The starting design is an antibody Fv modelled against a DUF5659 domain-containing protein from Candidatus Woesebacteria. Every structure and outcome discussed here is computed, not measured.

Target sequence: MEKQTELFKTSDIKSSAYLLTEGISIVKIIKSDPQKVHFCFPNTPEVKNLLQRYWTNRASANPRLLFDNFDYLKGLIHRDYEI

Starting design: VH: EVQLVQSGPELKKPGASVKVSCKASGYTLTLYVMNWVRQAPGQGLEWMGWISLNTRITTYADDFKGRFVFSLDTSVSTAYLQISSLKAEDTAVYYCERDGSGSNWGQGTLVTVSS VL: DIQVTQSPSSLSASVGDRVTITCITSTDDDIDLNWYQQKPGKVPKLLISGATYLRPGVPSRFSGSGSGTDFTLTISSLQPEDVATYYCLQDDGTYPTFGQGTKVEIK

Predicted structure:
Amino acid sequence: MEKQTELFKTSDIKSSAYLLTEGISIVKIIKSDPQKVHFCFPNTPEVKNLLQRYWTNRASANPRLLFDNFDYLKGLIHRDYEI
Amino acid sequence: EVQLVQSGPELKKPGASVKVSCKASGYTLTLYVMNWVRQAPGQGLEWMGWISLNTRITTYADDFKGRFVFSLDTSVSTAYLQISSLKAEDTAVYYCERDGSGSNWGQGTLVTVSS
Amino acid sequence: DIQVTQSPSSLSASVGDRVTITCITSTDDDIDLNWYQQKPGKVPKLLISGATYLRPGVPSRFSGSGSGTDFTLTISSLQPEDVATYYCLQDDGTYPTFGQGTKVEIK
């Protein structure tokens, strides 16, 4: 019943796009200065496993979705949200 | 451009409950969290926890596990803080704050708990 | 939980003085160390994010520095409108933690 979720924080756009493509949602973003964005994901066994596959060259993903998610995340970095 | 407007002051007796609202005017921003911050009279800022606007995942600081519950009603762009079994030491100003590239604070809600 | 130690707890200085406030974090991280200003009766205002990034609209007399576990907010020339309580906030992504605050007054 605990609502405590440790977060995985990363500025790596490519692995973040892969996580989005696999259906993992962003919990929050952190934009400390206009050229730096960190993406925060749930630090679950599922996310850990997906990242392990990504970094060991064992990941597979729909290429159009992957590129769309990459472009989306790049847009977040360059767009000045009034947020 | 996002403004956070909180509900008005509350005067409560020990043992009661209170629900503080925090309405975002303008857009609903989903890539951030809504933080809740307490400030007892004459005291410093104390982070209570947050709720993700995108995933509804919550995190509570240790002192706020139990009687404090965060929630969202996205149909009205409003976050809520509910405090049950109120105690005198819960007397404080409660702020909502949207995390993000900048920082946006509600005006604060004074909750006074006295006999 | 991460602990943040802010010092001094209060200070009194003259207009034009250089004022320095420090925060020491319990862990070395590359995460955002933010500085907030809270004037009496007002909501907190973010001055500096990411240890060093001066937020738009904040006077240039405010600056942030530091790395590792030691962080500093500097007011190069204190002005009467700078009377406030200042807080650092360490954010590891999961658990933000405020320092205890530093009350700044004019002599």

Residues are numbered sequentially along each chain, not by an antibody numbering scheme.

The heavy chain lies along the target strand that runs through V27, K28 and I29. In CDR-H1, heavy-chain L31 pairs its backbone with target I29 and rests its side chain against target I26, I29 and L76. In CDR-H2, heavy-chain W50 covers target L7 and V27, while heavy-chain S52 and N54 hydrogen-bond to the backbone of target V27 and I26.

The light chain meets a neighboring loop. Light-chain D32, S49 and R55 hydrogen-bond to target S32, and light-chain Y53 lies against target D33 and P34. In CDR-L3, light-chain D91 forms a salt bridge with target K28, and light-chain T94 bonds to the backbone of target L7.

Each design below is made from the baseline, the best design so far, and compared with it.

## Design 1: heavy-chain 58

Heavy-chain T58->L has no appreciable predicted effect on binding. The threonine only brushes target K3, Q4 and T5, whereas leucine lies against target E2. Light-chain contacts also shift, with R55 losing its bond to target S32. A hydrophobic group probably gains little on this polar end of the target. The baseline stays.

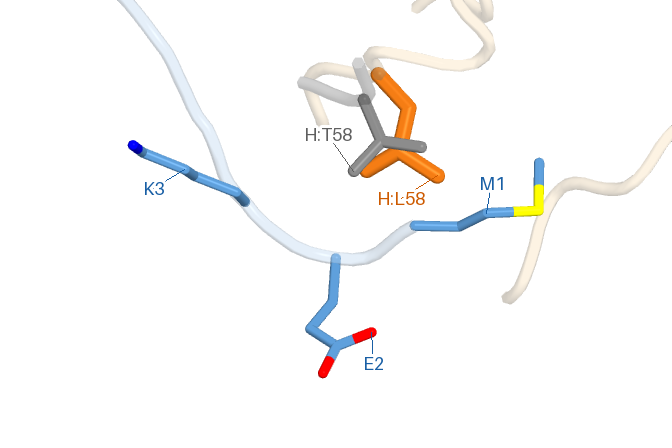
Heavy-chain T58->L beside target M1, E2 and K3, with the old side chain gray, the new one orange and target residues blue. Dashes in these pictures mark polar contacts in a single prediction; the description keeps to bonds found in a majority of the models.

## Design 2: heavy-chain 29 and light-chain 93

In the variant with heavy-chain L29->S and light-chain G93->A, predicted recognition of the target improves. Position 29 trades a glancing contact with target I83 for one with D80, and position 93 keeps its backbone bond to target K28. Elsewhere, heavy-chain T55 and I57 settle against target S25 and P42. Light-chain D30 gains a salt bridge to target K9, while light-chain D91 loses its own to K28. The benefit may be indirect, through loop positioning, and cannot be assigned to either swap. Both enter the baseline.

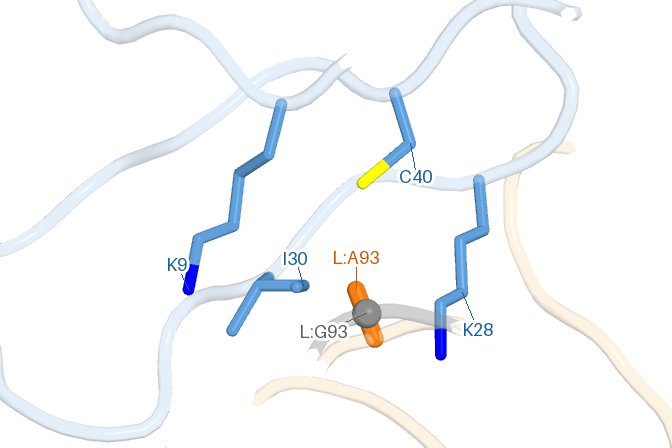
Light-chain G93->A with target K9, K28, I30 and C40.

## Design 3: light-chain 96

The light-chain P96->L change seems to help predicted binding. Proline makes no lasting target contact and leucine barely reaches target K28, but nearby light-chain T94 now packs against target E6. Removing proline's backbone constraint may let CDR-L3 sit better. The swap is carried forward.

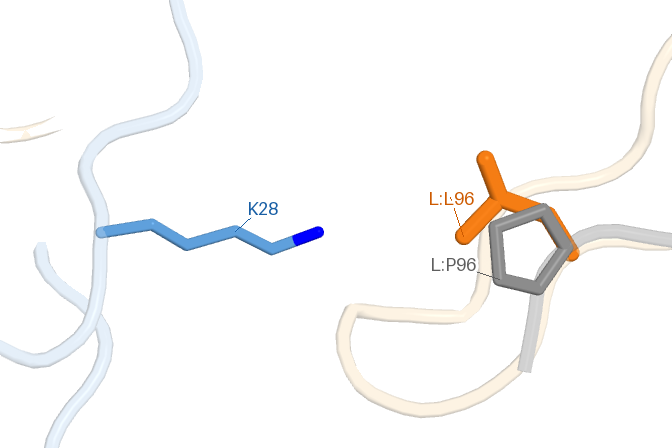
Light-chain P96->L near target K28.

## Design 4: heavy-chain 31, 100 and 101, light-chain 50

With heavy-chain L31->M, G100->L and S101->G plus light-chain G50->L, the modelled complex seems more loosely bound. Methionine keeps target I26 and I29 but exchanges L76 for Y72. The CDR-H3 leucine gains packing on target I29 and Y81, and position 101 stays marginal. The light-chain leucine presses on target S32, and light-chain D32 and S49 lose their hydrogen bonds there. Crowding at that loop is a plausible cost, though no swap is isolated. The baseline stays.

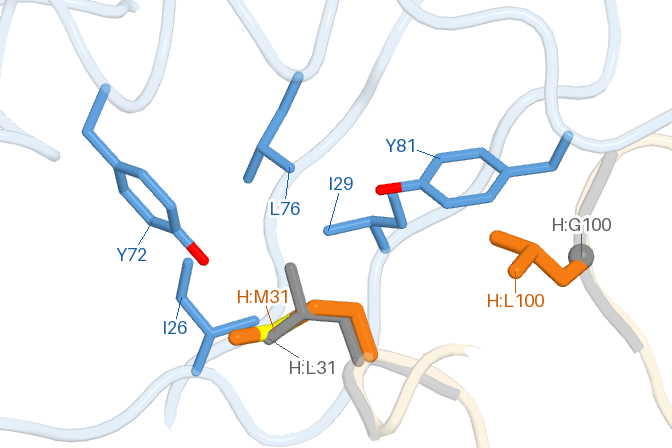
Heavy-chain L31->M and G100->L with target I26, I29, Y72, L76 and Y81.

## Design 5: light-chain 53

As for light-chain Y53->H, the binder is predicted to bind about as well as before. Histidine covers target D33 and P34 as tyrosine does, suggesting that a smaller ring suffices. Light-chain R55 loses its bond to target S32 without evident cost. The swap is not kept.

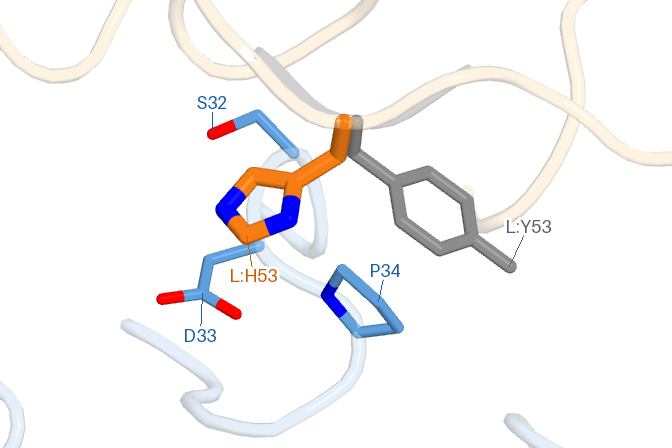
Light-chain Y53->H with target S32, D33 and P34.

## Design 6: light-chain 49 and 94

Light-chain S49->D and T94->L together reduce predicted target engagement. Aspartate gives up serine's packing and hydrogen bond at target S32. Leucine packs on target L7, but threonine's bond to that residue's backbone and its contact with E6 disappear. Both swaps remove a hydroxyl suited to exposed backbone, so either could be responsible. Neither is kept.

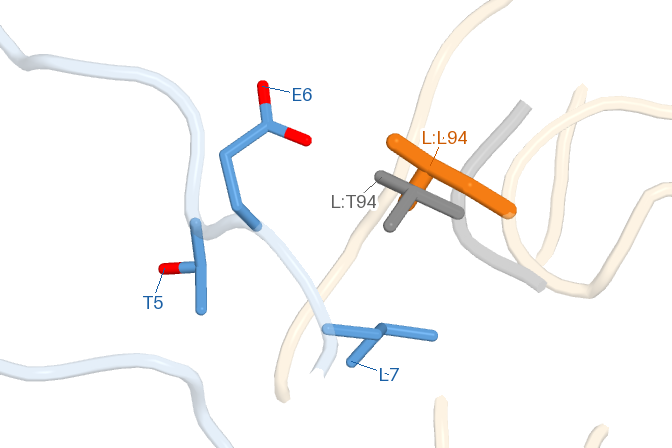
Light-chain T94->L with target T5, E6 and L7.

## Design 7: heavy-chain 53

Heavy-chain L53->F is neutral in the prediction. Although this position is in CDR-H2, neither side chain makes a persistent target contact, so the larger ring presumably has nothing to bury itself against. The baseline stays.

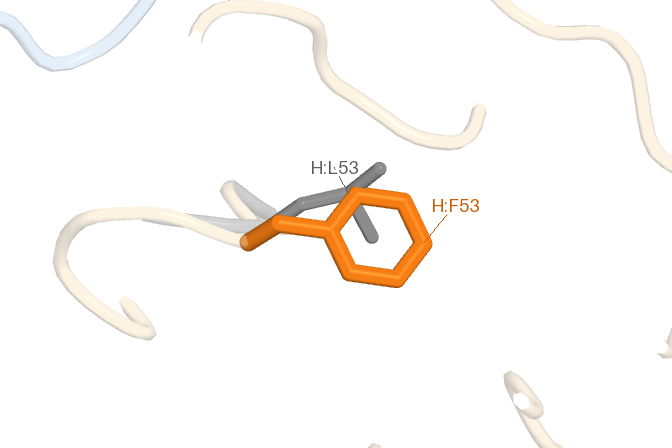
Heavy-chain L53->F, with no target residue close enough to be drawn.

## Design 8: heavy-chain 55

In the heavy-chain T55->I variant, predicted recognition is poorer than in the baseline. Threonine sits snugly on target V27, whereas isoleucine only skims S25, V27 and P42, and heavy-chain I57 takes up contact with V27. Both side chains are beta-branched, so the extra bulk or the missing hydroxyl probably spoils the fit. Threonine stays.

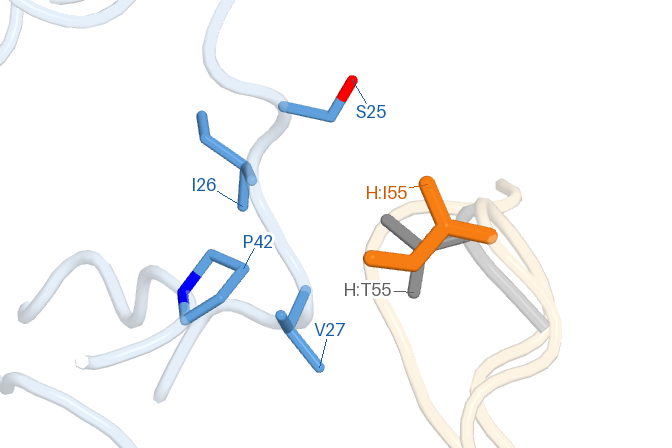
Heavy-chain T55->I with target S25, I26, V27 and P42.

## Design 9: heavy-chain 100 and 101, light-chain 50 and 94

Combining heavy-chain G100->Y and S101->W with light-chain G50->E and T94->Y seems to hurt predicted binding badly. Tryptophan spreads over target K31, D33, P34 and Y81, while the adjacent tyrosine hardly engages. Glutamate bonds to target S32 and pairs with K36, but sits near the like charge of D33. Light-chain D32 loses its bond to target S32, and position 94 again loses its bond to the target L7 backbone. The added contacts apparently cannot repay these disruptions. The baseline stays.

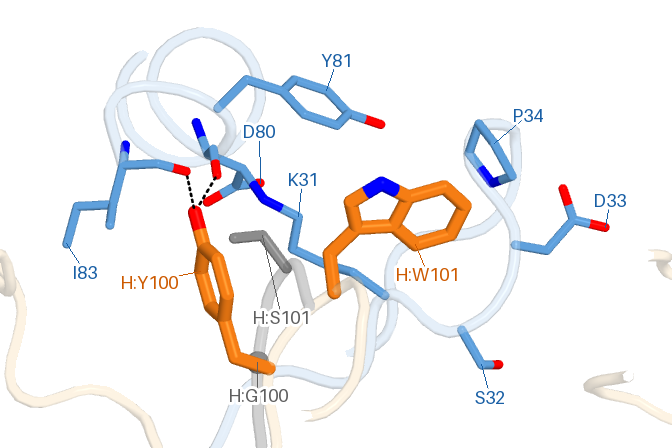
Heavy-chain S101->W and G100->Y with target K31, S32, D33, P34, D80, Y81 and I83.

## Design 10: light-chain 91

With light-chain D91->E, the modelled complex seems just as tightly bound. The baseline aspartate barely reaches target K28 and I30, and the longer glutamate restores a salt bridge to K28. Light-chain T94, however, slips off target E6. A surface ion pair often earns little once its charges shed water, which may apply here. The swap is not kept.

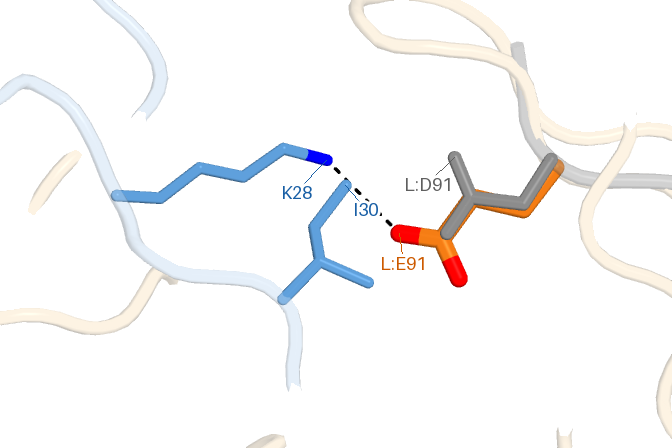
Light-chain D91->E with target K28 and I30.

## Design 11: heavy-chain 31 and 32, light-chain 49 and 91

As for heavy-chain L31->D and Y32->R with light-chain S49->K and D91->W, predicted binding ends up far worse. Aspartate keeps the backbone pairing with target I29 but abandons I26 and L76, placing a charge beside a hydrophobic patch. Arginine loses tyrosine's packing on target I29 and the hydrogen bond it makes to D80 in the baseline. Lysine bonds to target K31 backbone instead of S32. Tryptophan packs on target I30, while light-chain T94 loses its hold on E6 and L7. With so much disturbed, no single cause stands out. The baseline stays.

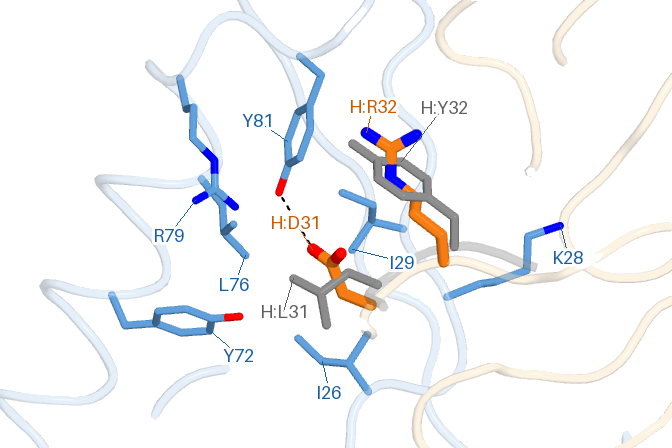
Heavy-chain L31->D and Y32->R with target I26, K28, I29, Y72, L76, R79 and Y81.

## Design 12: heavy-chain 59 and 101, light-chain 32 and 53

Heavy-chain T59->V and S101->L with light-chain D32->Y and Y53->F leave predicted engagement comparable to the baseline. Valine, like threonine, only grazes the target. Leucine adds packing on target K31, D80 and Y81. The new tyrosine packs on target S32 and H38, moving its hydrogen bond from the former to the latter. Phenylalanine still covers target D33 and P34, so the hydroxyl at position 53 looks dispensable. None of the swaps is kept.

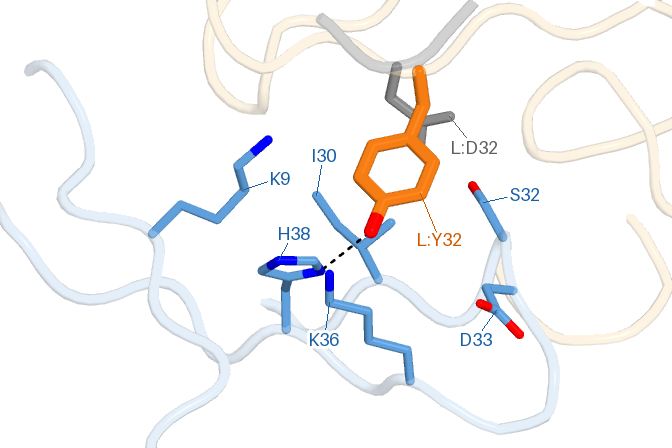
Light-chain D32->Y with target K9, I30, S32, D33, K36 and H38.

## Design 13: heavy-chain 32, 33 and 101, light-chain 53

Heavy-chain Y32->Q, V33->T and S101->R with light-chain Y53->R are predicted to be strongly unfavorable. Glutamine loses tyrosine's contacts with target I29 and D80, while threonine keeps valine's packing on target K28. The heavy-chain arginine lies against target K31, where positive charges may repel. The light-chain arginine still covers target D33 and P34 and bonds to the S32 backbone, but light-chain S49 loses its packing there. A new salt bridge from heavy-chain D99 to target K28 does not rescue the design, and the baseline stays.

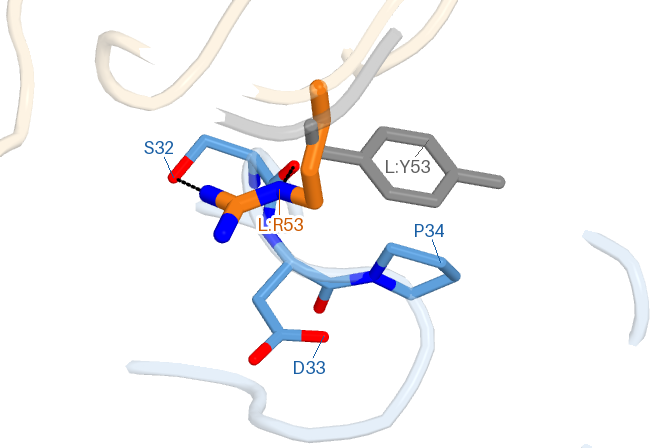
Light-chain Y53->R with target S32, D33 and P34.

## Design 14: heavy-chain 55 and 100, light-chain 30 and 49

In the variant with heavy-chain T55->W and G100->Q plus light-chain D30->E and S49->T, predicted recognition is much poorer. Tryptophan bonds to the target S25 backbone and covers V27 and P42, but heavy-chain S52 loses its grip on V27, again suggesting limited room at position 55. Glutamate keeps aspartate's charge yet loses both the salt bridge and the backbone bond to target K9. Glutamine adds a bond to the target K31 backbone, and threonine preserves serine's contacts with S32. The losses may be shared among swaps, and none is kept.

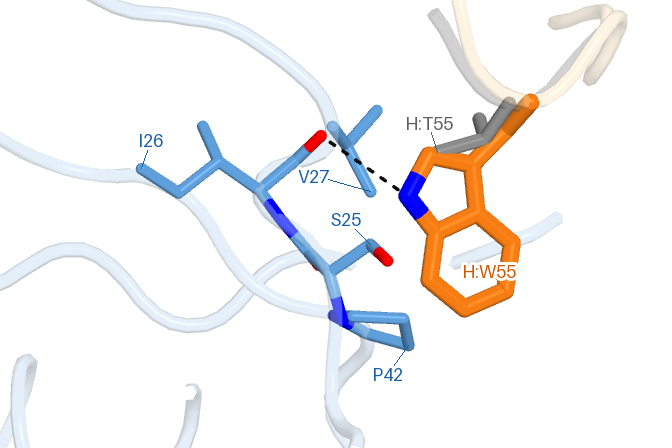
Heavy-chain T55->W with target S25, I26, V27 and P42.

## Design 15: heavy-chain 31 and light-chain 53

The pair heavy-chain L31->T and light-chain Y53->K seems to hurt predicted binding. Threonine retains target I29 and L76 but falls short of I26. Lysine, despite the acidic target D33 nearby, loses the ring's packing on D33 and P34. Either loss of close fit could explain the result. The baseline stays.

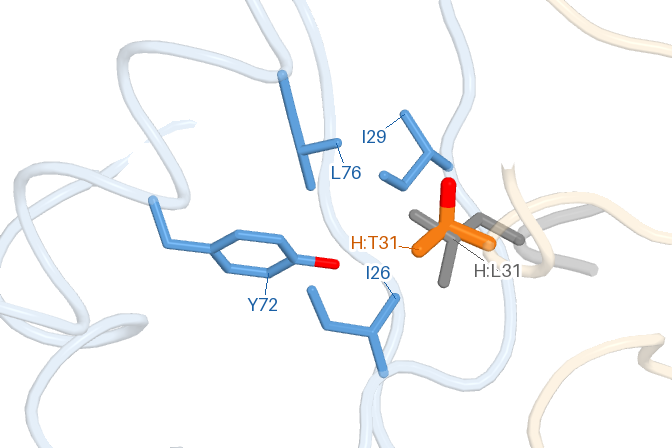
Heavy-chain L31->T with target I26, I29, Y72 and L76.

## Design 16: heavy-chain 32 and 59, light-chain 52 and 53

With heavy-chain Y32->V and T59->V plus light-chain T52->S and Y53->H, the modelled complex seems more tightly bound. Valine at position 32 gives up target I29 and D80 and packs on the target's C-terminal I83. Heavy-chain S29 also packs there, heavy-chain R98 bonds to the I83 backbone, and heavy-chain D99 pairs with target K28. Histidine now hydrogen-bonds to target D33. Position 59 remains marginal, and position 52 has no lasting contact.

The smaller residue at 32 may make room for the target's tail. Y53->H was neutral alone, but that does not isolate the source of the gain. All four swaps enter the baseline.

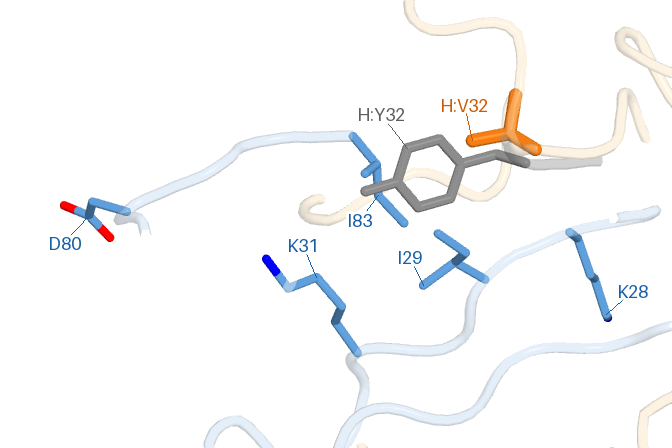
Heavy-chain Y32->V with target K28, I29, K31, D80 and I83.

## Design 17: heavy-chain 57, light-chain 30, 49 and 50

As for heavy-chain I57->F with light-chain D30->Y, S49->T and G50->N, predicted binding ends up worse. Phenylalanine extends isoleucine's contact with target P42 to L7 and V27, but heavy-chain T55 leaves V27, and heavy-chain Y60 and K65 leave Q4. Tyrosine forfeits aspartate's bonds to target K9. Threonine this time loses target S32, which asparagine only brushes. These scattered losses plausibly outweigh the new packing, and the baseline stays.

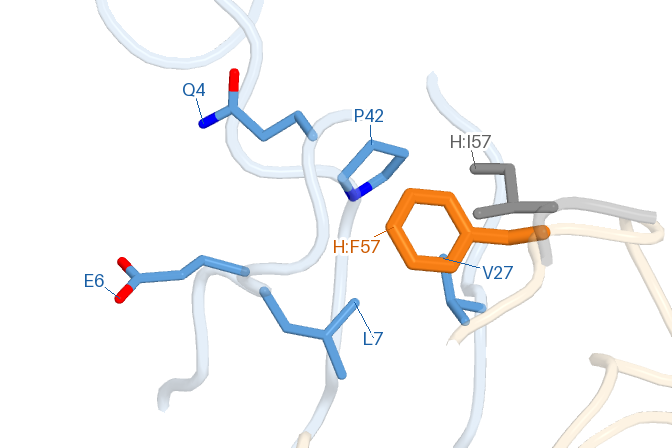
Heavy-chain I57->F with target Q4, E6, L7, V27 and P42.

## The resulting design

The best overall is design 16, predicted to bind far better than the start and modelled with a confident interface. It carries heavy-chain L29->S, Y32->V and T59->V, and light-chain T52->S, Y53->H, G93->A and P96->L.

Final sequence: VH: EVQLVQSGPELKKPGASVKVSCKASGYTSTLVVMNWVRQAPGQGLEWMGWISLNTRITVYADDFKGRFVFSLDTSVSTAYLQISSLKAEDTAVYYCERDGSGSNWGQGTLVTVSS VL: DIQVTQSPSSLSASVGDRVTITCITSTDDDIDLNWYQQKPGKVPKLLISGASHLRPGVPSRFSGSGSGTDFTLTISSLQPEDVATYYCLQDDATYLTFGQGTKVEIK

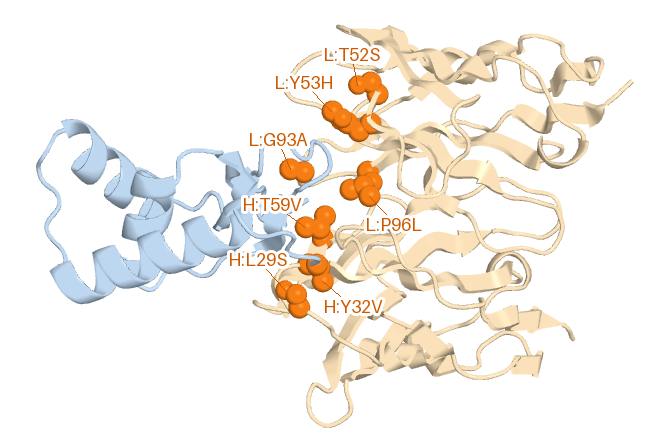
The final complex, with the target pale blue, the binder pale orange and side chains that differ from the start as orange spheres.

## What this target wants

The predictions favor a binder that satisfies the exposed backbone from target I26 to I29 and covers the hydrophobic side chains alongside. That means leucine at heavy-chain 31, tryptophan at 50, small polar residues at 52 and 54, and threonine at 55. A compact hydrophobic residue at heavy-chain 32 appears to suit the target's C-terminal I83.

On the light chain, they favor serine at 49 with glycine at 50 beside target S32, a ring at 53 against D33, and aspartate at 30 for K9. In CDR-L3, they favor threonine at 94 for the target L7 backbone and leucine over proline at 96. The light-chain R55 hydrogen bond appears expendable, and a salt bridge to target K28 is no guarantee of improvement.

The predictions argue against bulk at heavy-chain 55. More tentatively, because these swaps come in groups, they disfavor polar residues at heavy-chain 31, long polar ones at heavy-chain 32, and replacing the glycines at heavy-chain 100 and light-chain 50. Above all, avoid larger side chains that gain contacts of their own while displacing their neighbors' hydrogen bonds to the target backbone.